# Design review: an antibody Fv against cyanate hydratase

The starting design was an antibody Fv modelled against a largely helical patch of cyanate hydratase from Synechococcus sp. All structures and binding effects here were computed rather than measured, and may be mistaken.

Target sequence: MTSAITEQLLKAKKAKGITFTELEQLLGRDEVWIASVFYRQSTASPEEAEKLLTALGLDLALADELTTPPVKGCLEPVIPTDPLIYRFYEIMQVYGLPLKDVIQEKFGDGIMSAIDFTLDVDKVEDPKGDRVKVTMCGKFLAYKKW

Starting design: VH: QVQLQESGPGLVKPSETLSLTCTVSGFSIKNHFWHWVRQAPGKGLEWLGVIISQRYKRYNTPFTSRLTISVDTSKNQFSLKLSSVTAADTAVYYCARDHVYYLDHWGQGTLVTVSS VL: EIVLTQSPDFQSVTPKEKVTITCRASQSIGKNLHWYQQKPDQSPKLLIKSAKTLESGIPSRFSGSGSGTDFTLTINSLEAEDAATYYCQQGESSRLTFGQGTKLEIK

Here is the predicted structure of the unmutated complex.
Amino acid sequence: MTSAITEQLLKAKKAKGITFTELEQLLGRDEVWIASVFYRQSTASPEEAEKLLTALGLDLALADELTTPPVKGCLEPVIPTDPLIYRFYEIMQVYGLPLKDVIQEKFGDGIMSAIDFTLDVDKVEDPKGDRVKVTMCGKFLAYKKW
Amino acid sequence: QVQLQESGPGLVKPSETLSLTCTVSGFSIKNHFWHWVRQAPGKGLEWLGVIISQRYKRYNTPFTSRLTISVDTSKNQFSLKLSSVTAADTAVYYCARDHVYYLDHWGQGTLVTVSS
Amino acid sequence: EIVLTQSPDFQSVTPKEKVTITCRASQSIGKNLHWYQQKPDQSPKLLIKSAKTLESGIPSRFSGSGSGTDFTLTINSLEAEDAATYYCQQGESSRLTFGQGTKLEIK
Repeated sequence: MTSAITEQLLKAKKAKGITFTELEQLLGRDEVWIASVFYRQSTASPEEAEKLLTALGLDLALADELTTPPVKGCLEPVIPTDPLIYRFYEIMQVYGLPLKDVIQEKFGDGIMSAIDFTLDVDKVEDPKGDRVKVTMCGKFLAYKKW
Repeated sequence: QVQLQESGPGLVKPSETLSLTCTVSGFSIKNHFWHWVRQAPGKGLEWLGVIISQRYKRYNTPFTSRLTISVDTSKNQFSLKLSSVTAADTAVYYCARDHVYYLDHWGQGTLVTVSS
Repeated sequence: EIVLTQSPDFQSVTPKEKVTITCRASQSIGKNLHWYQQKPDQSPKLLIKSAKTLESGIPSRFSGSGSGTDFTLTINSLEAEDAATYYCQQGESSRLTFGQGTKLEIK
């Protein structure tokens, strides 16, 4: 399922005790975007690949792969079985149509881009249990008439 | 806890080779990057070089012809050799651990004097 | 080579005062600027990483700011034990460079 380079990157990251947050500071890119490079869903620039591989102590020859656009879409087209991933699927099952209706009321007939788009994860501390906060912000793309 | 300790001769004659060893305690040397930094008396910090992996080393440009950094994973040590020394190489020599291009742990430092 | 220039080279300050030390990079280094403290006859100690993040165990009177080429270390309400030489260091590349140092003395 995961590529060989993904396994090498994750293994090196774990061995050195480097976090995605620390890589965000080094590269100046969001930690979720950097994770997407690890999982071969985003393309690094030559400069980003060199910094990343050097920080991880990996062979710079791997930069050729990290700078090549990957095939997007790494999950099988089935209901996810991992409990964390499944909860995002369940959110769309329950709230997808309400979200669509509210978005299109505000913007009209169209979609939110997943290309001109940012995705952030934060921890919201709470004495009763910490919360996961996911923020998505994408450009609205209207359907053109033809 | 992570501890680094420099060792080697404190006095080296001009034109000879300065040789130092850094012994690492508290974790394995092969999972991190290691630097040498020196400081001449009354002067600032001067970066000498880093060993990034067994196949990759980076040296400060003025030292590329004289400097060798190596690692011995079986002894959990890494080493510095600086050839053809002069009085200008008199300094306190530090070893240090890299973490994402900054130095989070330093040795005590060892003074090396180059004198006849 | 990325050259770091600190200012001032030396400063004599009174306890409880606010102290500001600057570091200027010869090219943009993003937030890859780190600060070290070196007390007399001691090894350098990491104070601040990635421009503004305090290292564990460092008092909150120390702070850092900046990005790109201009960076600042601030000591709010200076204490006697803060008498030391302070260095900035860039980590934009694996070939590290240090600023020339700023020596603080307490009067």

Numbering is sequential along each chain. Heavy-chain Phe33 lay against target Lys16, Thr54, Ala55 and Gly57, with CDR-H2 alongside at Thr54 and Asp59. CDR-H3 covered target Ile18, Glu22, Leu26 and Thr54, while the light chain reached Gln25, Leu26 and Lys51. Each mutant was made from the best design so far and compared with it, and only improvements were carried forward.

## 1. Heavy-chain Phe33Glu/His99Val

Phe33 supplied the CDR-H1 packing, while His99 in CDR-H3 touched target Ile18 and hydrogen-bonded to Glu22. Modelled binding moved neither up nor down. Glu33 formed a salt bridge with target Lys16, and the Val99 backbone bonded to the same lysine, possibly offsetting the lost contacts.

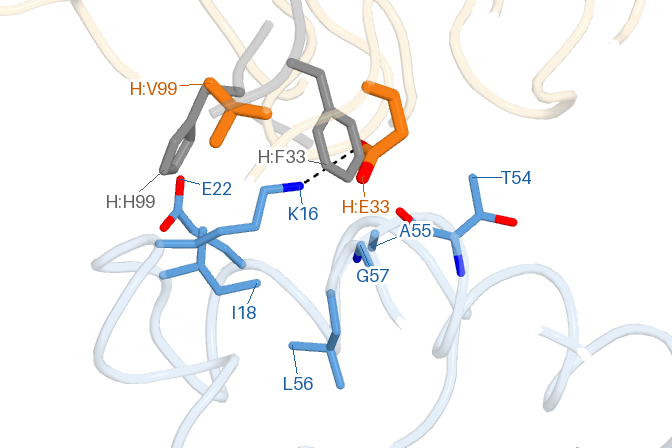
Heavy-chain Phe33Glu/His99Val near target Lys16, Glu22 and Thr54, with old side chains gray, new ones orange and target residues blue. In every panel, a dashed line is a polar contact in that particular model; some don't hold up in repeat predictions, and the text doesn't count them.

## 2. Heavy-chain Tyr56Arg/Tyr101Phe

Tyr56 in CDR-H2 hydrogen-bonded to target Asp59, and Tyr101 in CDR-H3 rested on target Leu26 and Thr54. The pair was predicted to strengthen binding and was kept. Arg56 bonded to target Thr54 and the Leu58 backbone and lay against Leu60, while Phe101 added contact with target Ala55. Losing the hydroxyl may suit that largely nonpolar patch, but neither replacement was tested alone.

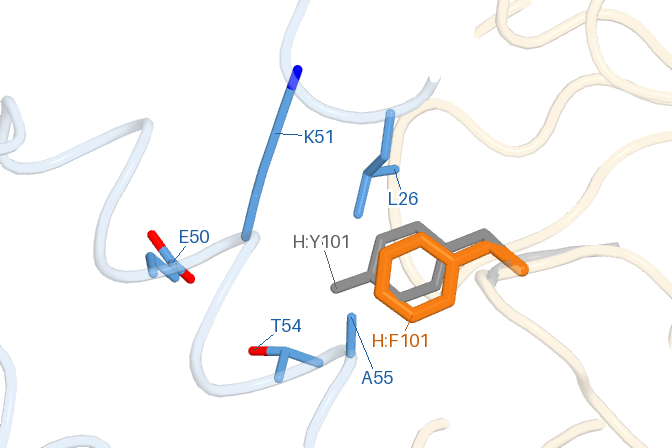
Heavy-chain Tyr101Phe near target Leu26, Thr54 and Ala55.

## 3. Heavy-chain Phe33Asn/Phe101Arg

Both rings touched target Thr54 and Ala55, and Phe101 also covered target Leu26. The computed consequence was greatly weakened binding. No reliable pose emerged. Burying a charge beside leucine and alanine could be costly, although this mutant did not separate the replacements.

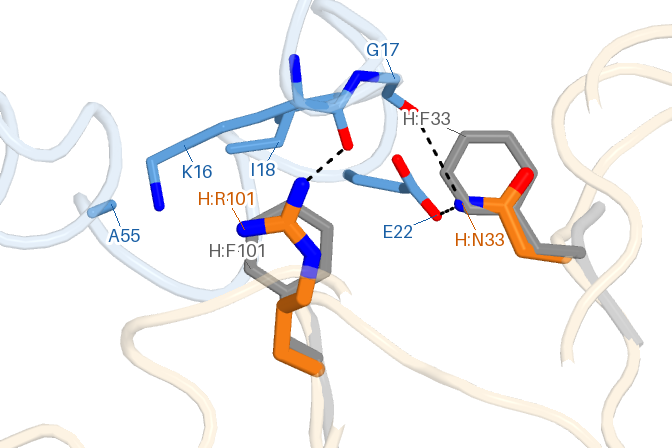
Heavy-chain Phe33Asn/Phe101Arg near target Lys16, Ile18 and Glu22, with the old binder overlaid on the new pose.

## 4. Light-chain Asn32Leu/Lys49Glu

Asn32 in CDR-L1 touched target Leu26 and hydrogen-bonded to its backbone, while framework Lys49 had no consistent target contact. In the prediction, this mutant fell far short of the best design so far. It could not be placed with confidence, so contacts offered no explanation.

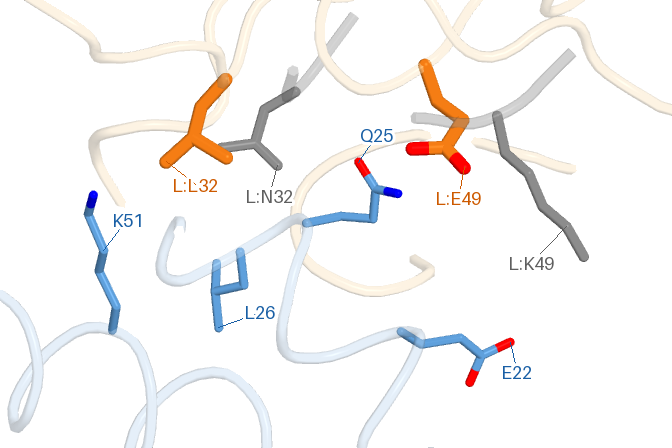
Light-chain Asn32Leu/Lys49Glu near target Glu22, Gln25 and Leu26.

## 5. Heavy-chain Phe33Asn

This time only the ring spanning target Lys16, Thr54, Ala55 and Gly57 was replaced. Predicted affinity was essentially unchanged. Asn33 bonded to the target backbone at Thr54, and heavy-chain Ser53 did so at Gly57. The ring appeared dispensable, pointing to Phe101Arg as the likely liability in mutant 3.

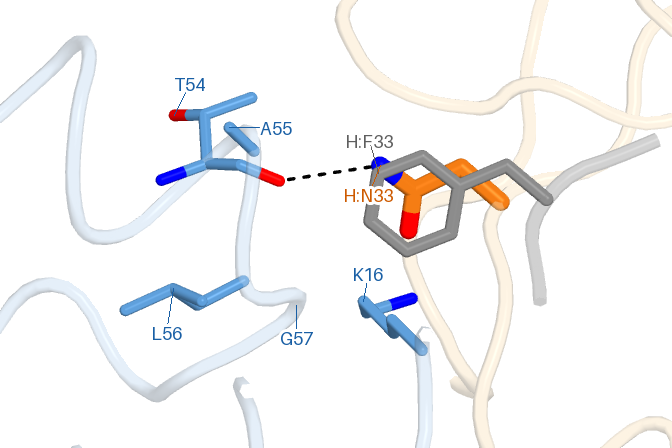
Heavy-chain Phe33Asn near target Lys16, Thr54 and Gly57.

## 6. Heavy-chain His99Arg

His99 touched target Ile18 and hydrogen-bonded to Glu22. According to the model, binding stayed about level. Arg99 formed a salt bridge with target Glu22 and hydrogen bonds to Lys16 and Gly17. Heavy-chain Val100 lost contact with target Ile18, so the polar gains may have been paid for in packing.

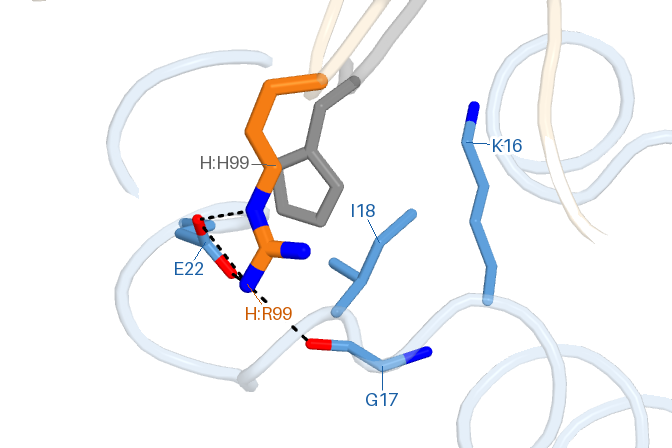
Heavy-chain His99Arg near target Lys16, Gly17 and Glu22.

## 7. Heavy-chain His99Met

Methionine replaced the same histidine beside target Ile18 and Glu22. On this prediction, binding would be much weaker, and the pose was uncertain. Methionine has no side-chain donor for target Glu22, a plausible cost. Valine also lacks one, but had come with Phe33Glu and new bonds that may have compensated.

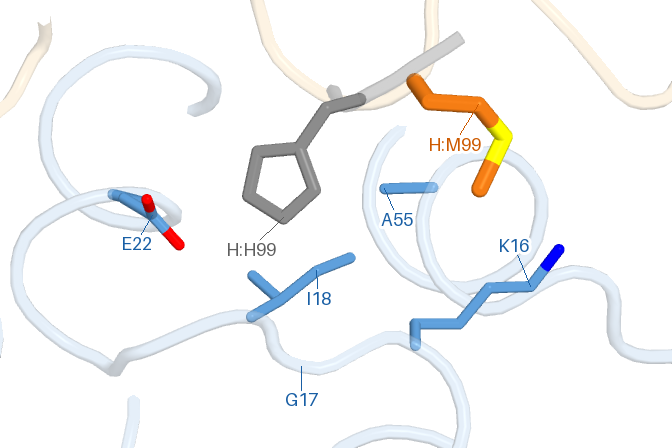
Heavy-chain His99Met near target Ile18 and Glu22.

## 8. Heavy-chain His32Glu/His99Tyr

His32 in CDR-H1 leaned on target Lys16, while His99 engaged target Ile18 and Glu22. The modelled result was severely weakened binding, with no dependable pose. Tyrosine may fit poorly in the histidine's space, but either replacement could have been responsible.

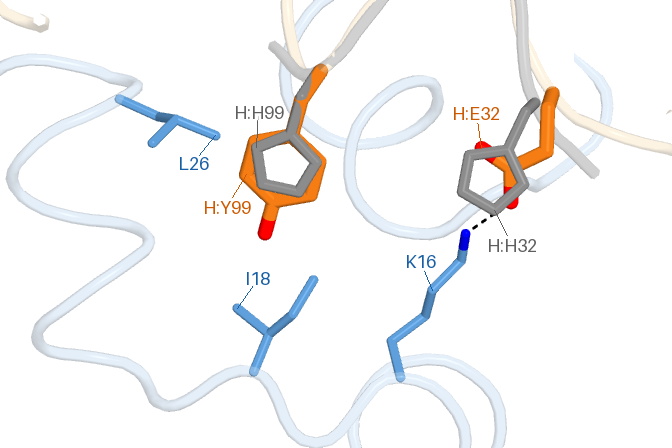
Heavy-chain His32Glu/His99Tyr near target Lys16, Ile18 and Leu26, with the old binder overlaid on the new pose.

## 9. Heavy-chain His99Tyr/light-chain Asn32Thr

The histidine hydrogen-bonded to target Glu22, and the asparagine to the target backbone at Leu26. This pair was computed to underperform the best design so far by a wide margin. Its placement was unresolved. Suspicion of Tyr99 grew, although removing a hydrogen-bonding residue from each chain left the cause open.

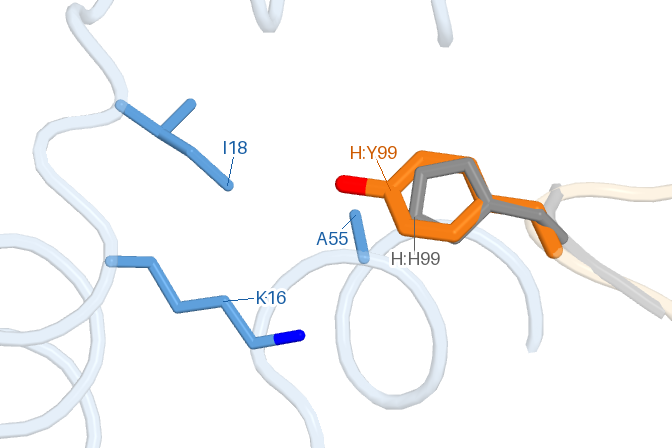
Heavy-chain His99Tyr near target Lys16, Ile18 and Ala55, with the old binder overlaid on the new pose.

## 10. Heavy-chain Phe33Thr/His99Arg

Phe33 stretched from target Lys16 to Gly57, and His99 sat by target Ile18 and Glu22. The calculation showed no appreciable change in affinity. Thr33 hydrogen-bonded to target Lys16, while Arg99 paired with target Glu22 and bonded to the backbone of Lys16 and Gly17. Arginine again seemed an adequate polar substitute for histidine.

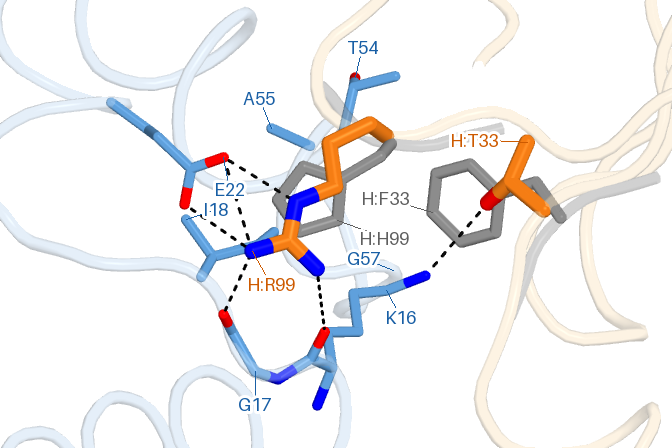
Heavy-chain Phe33Thr/His99Arg near target Lys16, Gly17 and Glu22.

## 11. Light-chain Asn32Val

Asn32 met target Leu26 through both packing and a bond to its backbone. Modelled binding moved downward. Val32 kept only the packing, and heavy-chain Phe33 lost contact with target Lys16. The short, branched side chain probably offered too little to repay the lost hydrogen bond.

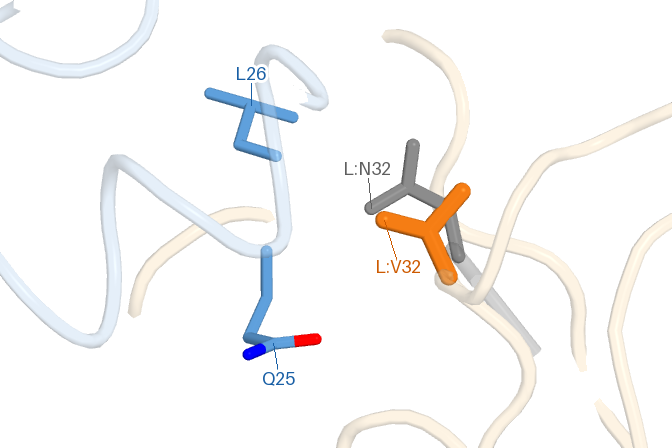
Light-chain Asn32Val near target Gln25 and Leu26.

## 12. Heavy-chain Phe33Gln

A flexible amide replaced the ring lying on target Lys16, Thr54, Ala55 and Gly57. The prediction was stronger binding, and Gln33 was carried forward. It hydrogen-bonded to target Lys16. Heavy-chain Asp98 and Arg58 gained salt bridges with target Lys16 and Glu50, respectively, and heavy-chain Ile52 met target Thr54. The benefit may have come from this wider adjustment, since earlier mutants had bonded to that lysine without improving.

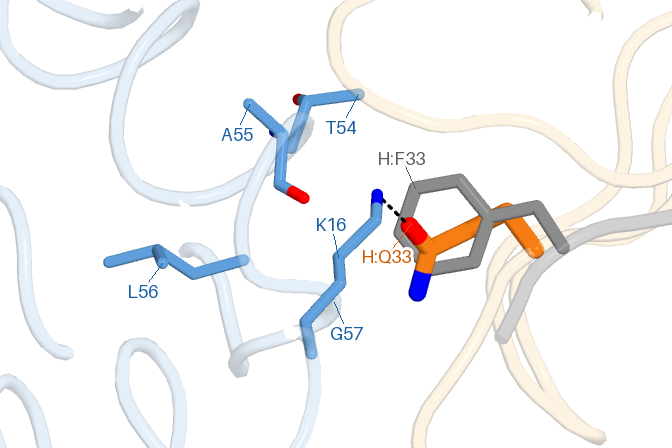
Heavy-chain Phe33Gln near target Lys16, Thr54 and Gly57.

## 13. Heavy-chain Arg56Gln/light-chain Asn32Leu

Arg56 bonded to target Thr54 and touched Leu60, while Asn32 held the target backbone at Leu26. The expected consequence was preserved binding. Gln56 bonded to the target backbone at Leu58 and touched Asp59 and Leu60. Leu32 covered target Gln25 as well as Leu26, perhaps compensating where valine could not. This cast suspicion on light-chain Lys49Glu in mutant 4, though the backgrounds differed.

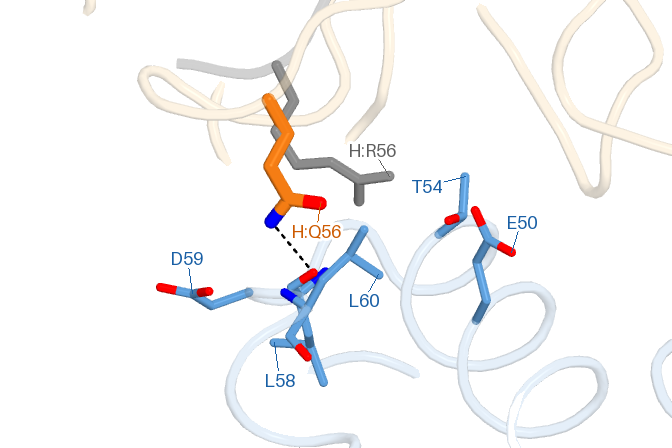
Heavy-chain Arg56Gln near target Thr54, Leu58, Asp59 and Leu60.

## 14. Heavy-chain Ile52Thr/light-chain Lys49Tyr

Ile52 in CDR-H2 rested on target Thr54, and Lys49 only grazed target Glu22. Predicted binding was far below that of the best design so far. Thr52 made no lasting contact, and Tyr49 remained marginal. Heavy-chain Gln33, Arg56 and Arg58 lost their respective bonds to target Lys16, Thr54 and Glu50, with Gln33 shifting to target Thr54. Either replacement might have disturbed how the loops sat.

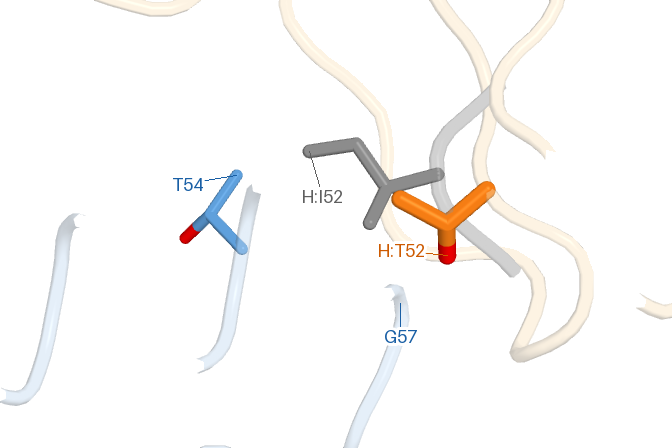
Heavy-chain Ile52Thr near target Thr54 and Gly57.

## 15. Heavy-chain Gln33Leu/Arg58Leu

Gln33 hydrogen-bonded to target Lys16, and Arg58 in CDR-H2 formed a salt bridge with target Glu50. The mutant showed a computed gain in affinity, and both replacements were kept. Leu33 only brushed the target, and Leu58 had no persistent contact. The heavy-chain Asn31 backbone gained a bond to target Lys16, but several interactions disappeared, including the heavy-chain Asp98 salt bridge. The contacts did not explain the gain.

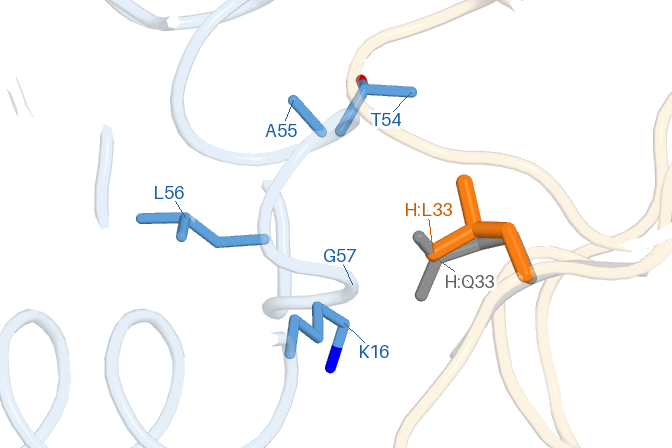
Heavy-chain Gln33Leu near target Lys16, Thr54, Ala55 and Gly57.

## 16. Light-chain Ser50Asn/Glu92Asp

Ser50 in CDR-L2 touched target Gln25, and Glu92 in CDR-L3 formed a salt bridge with target Lys51. In the model, binding neither rose nor fell appreciably. Both contacts survived. Asp92 added a backbone hydrogen bond to target Lys51 but sat near Glu47, whose like charge may have cancelled any benefit.

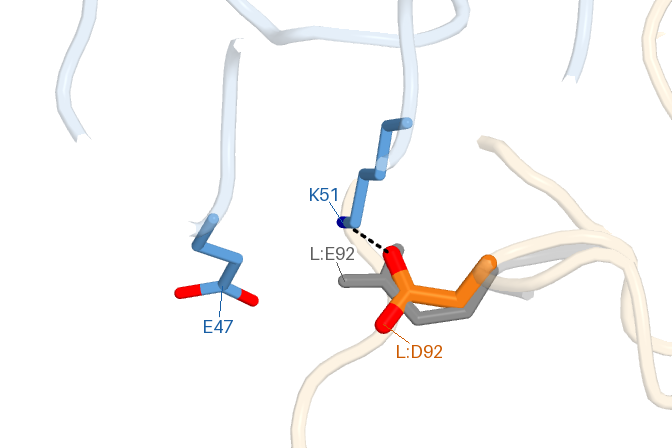
Light-chain Glu92Asp near target Glu47 and Lys51.

## 17. Heavy-chain Arg56Lys

Arg56 hydrogen-bonded to target Thr54 and lay against Leu60. The replacement was predicted to weaken binding. Lys56 retained the packing but lost the bond, and heavy-chain His99 lost its packing against target Glu22. Hydrogen-bond geometry apparently mattered more here than positive charge.

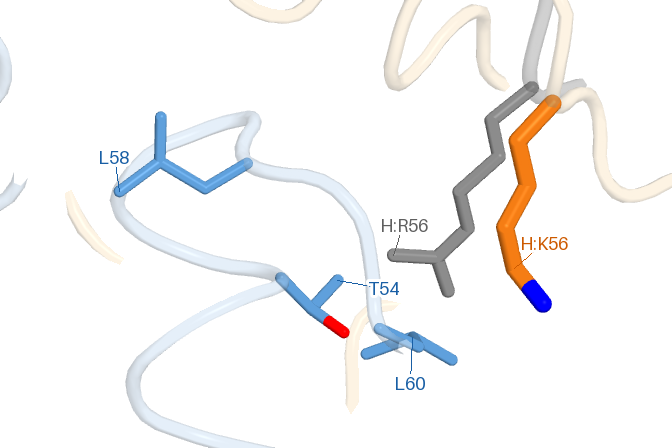
Heavy-chain Arg56Lys near target Thr54, Leu58 and Leu60.

## 18. Heavy-chain His32Asn

His32 rested against target Lys16. The modelled effect was preserved binding. Asn32 scarcely reached the lysine, but heavy-chain Ile52 and Arg56 gained packing against target Gly57 and Thr54, respectively, which may have balanced the loss.

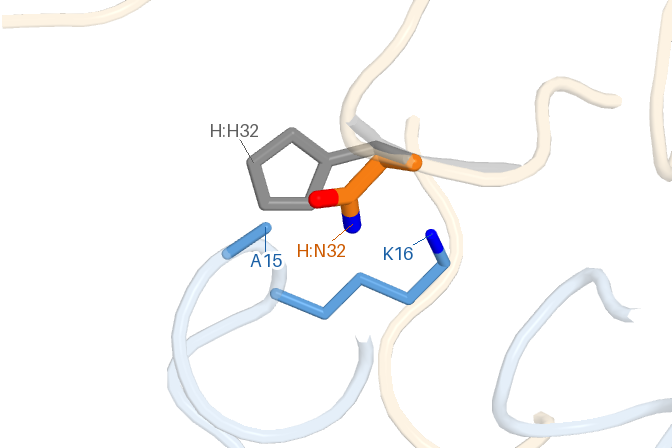
Heavy-chain His32Asn near target Ala15 and Lys16.

## The best design and what the target favored

Mutant 15 was the best overall, differing from the start by heavy-chain Phe33Leu/Tyr56Arg/Arg58Leu/Tyr101Phe. Its predicted binding was far better than that of the starting design, with moderate confidence in the interface.

Final design: VH: QVQLQESGPGLVKPSETLSLTCTVSGFSIKNHLWHWVRQAPGKGLEWLGVIISQRRKLYNTPFTSRLTISVDTSKNQFSLKLSSVTAADTAVYYCARDHVFYLDHWGQGTLVTVSS VL: EIVLTQSPDFQSVTPKEKVTITCRASQSIGKNLHWYQQKPDQSPKLLIKSAKTLESGIPSRFSGSGSGTDFTLTINSLEAEDAATYYCQQGESSRLTFGQGTKLEIK

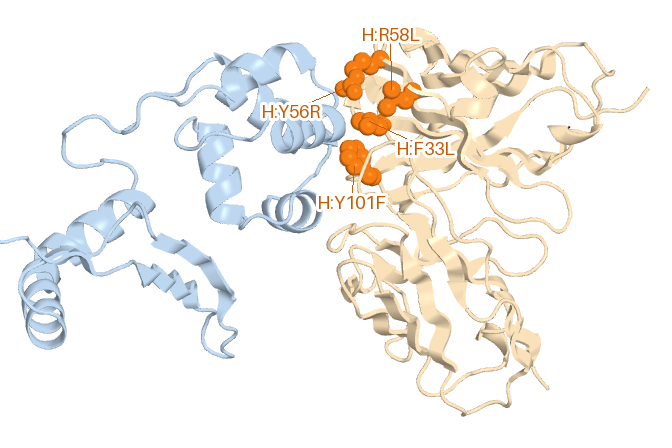
The final complex, with the target pale blue, the binder pale orange and side chains that differ from the start as orange spheres.

The predictions favored nonpolar packing surrounded by polar contacts. Heavy-chain Phe101 covered target Leu26, Thr54 and Ala55, supported by heavy-chain Ile52 on target Thr54 and heavy-chain Val100 on target Ile18. Heavy-chain position 99 suited histidine or arginine facing target Glu22. Heavy-chain position 56 suited a hydrogen-bond donor reaching target Thr54 or the Leu58 backbone: arginine, or glutamine in one paired mutant. Light-chain Asn32 held the target backbone at Leu26, and either acidic residue at light-chain position 92 paired with target Lys51. Heavy-chain position 33 was permissive, with glutamine and leucine each appearing in improved designs.

The predictions argued against heavy-chain Met99 and Lys56 and light-chain Val32, each tested alone. Heavy-chain Arg101, Tyr99, Glu32 and Thr52, light-chain Thr32 and replacements of light-chain Lys49 appeared only in strongly disfavored pairs, so their individual costs were less certain. Extra salt bridges were not a reliable route to better predicted binding.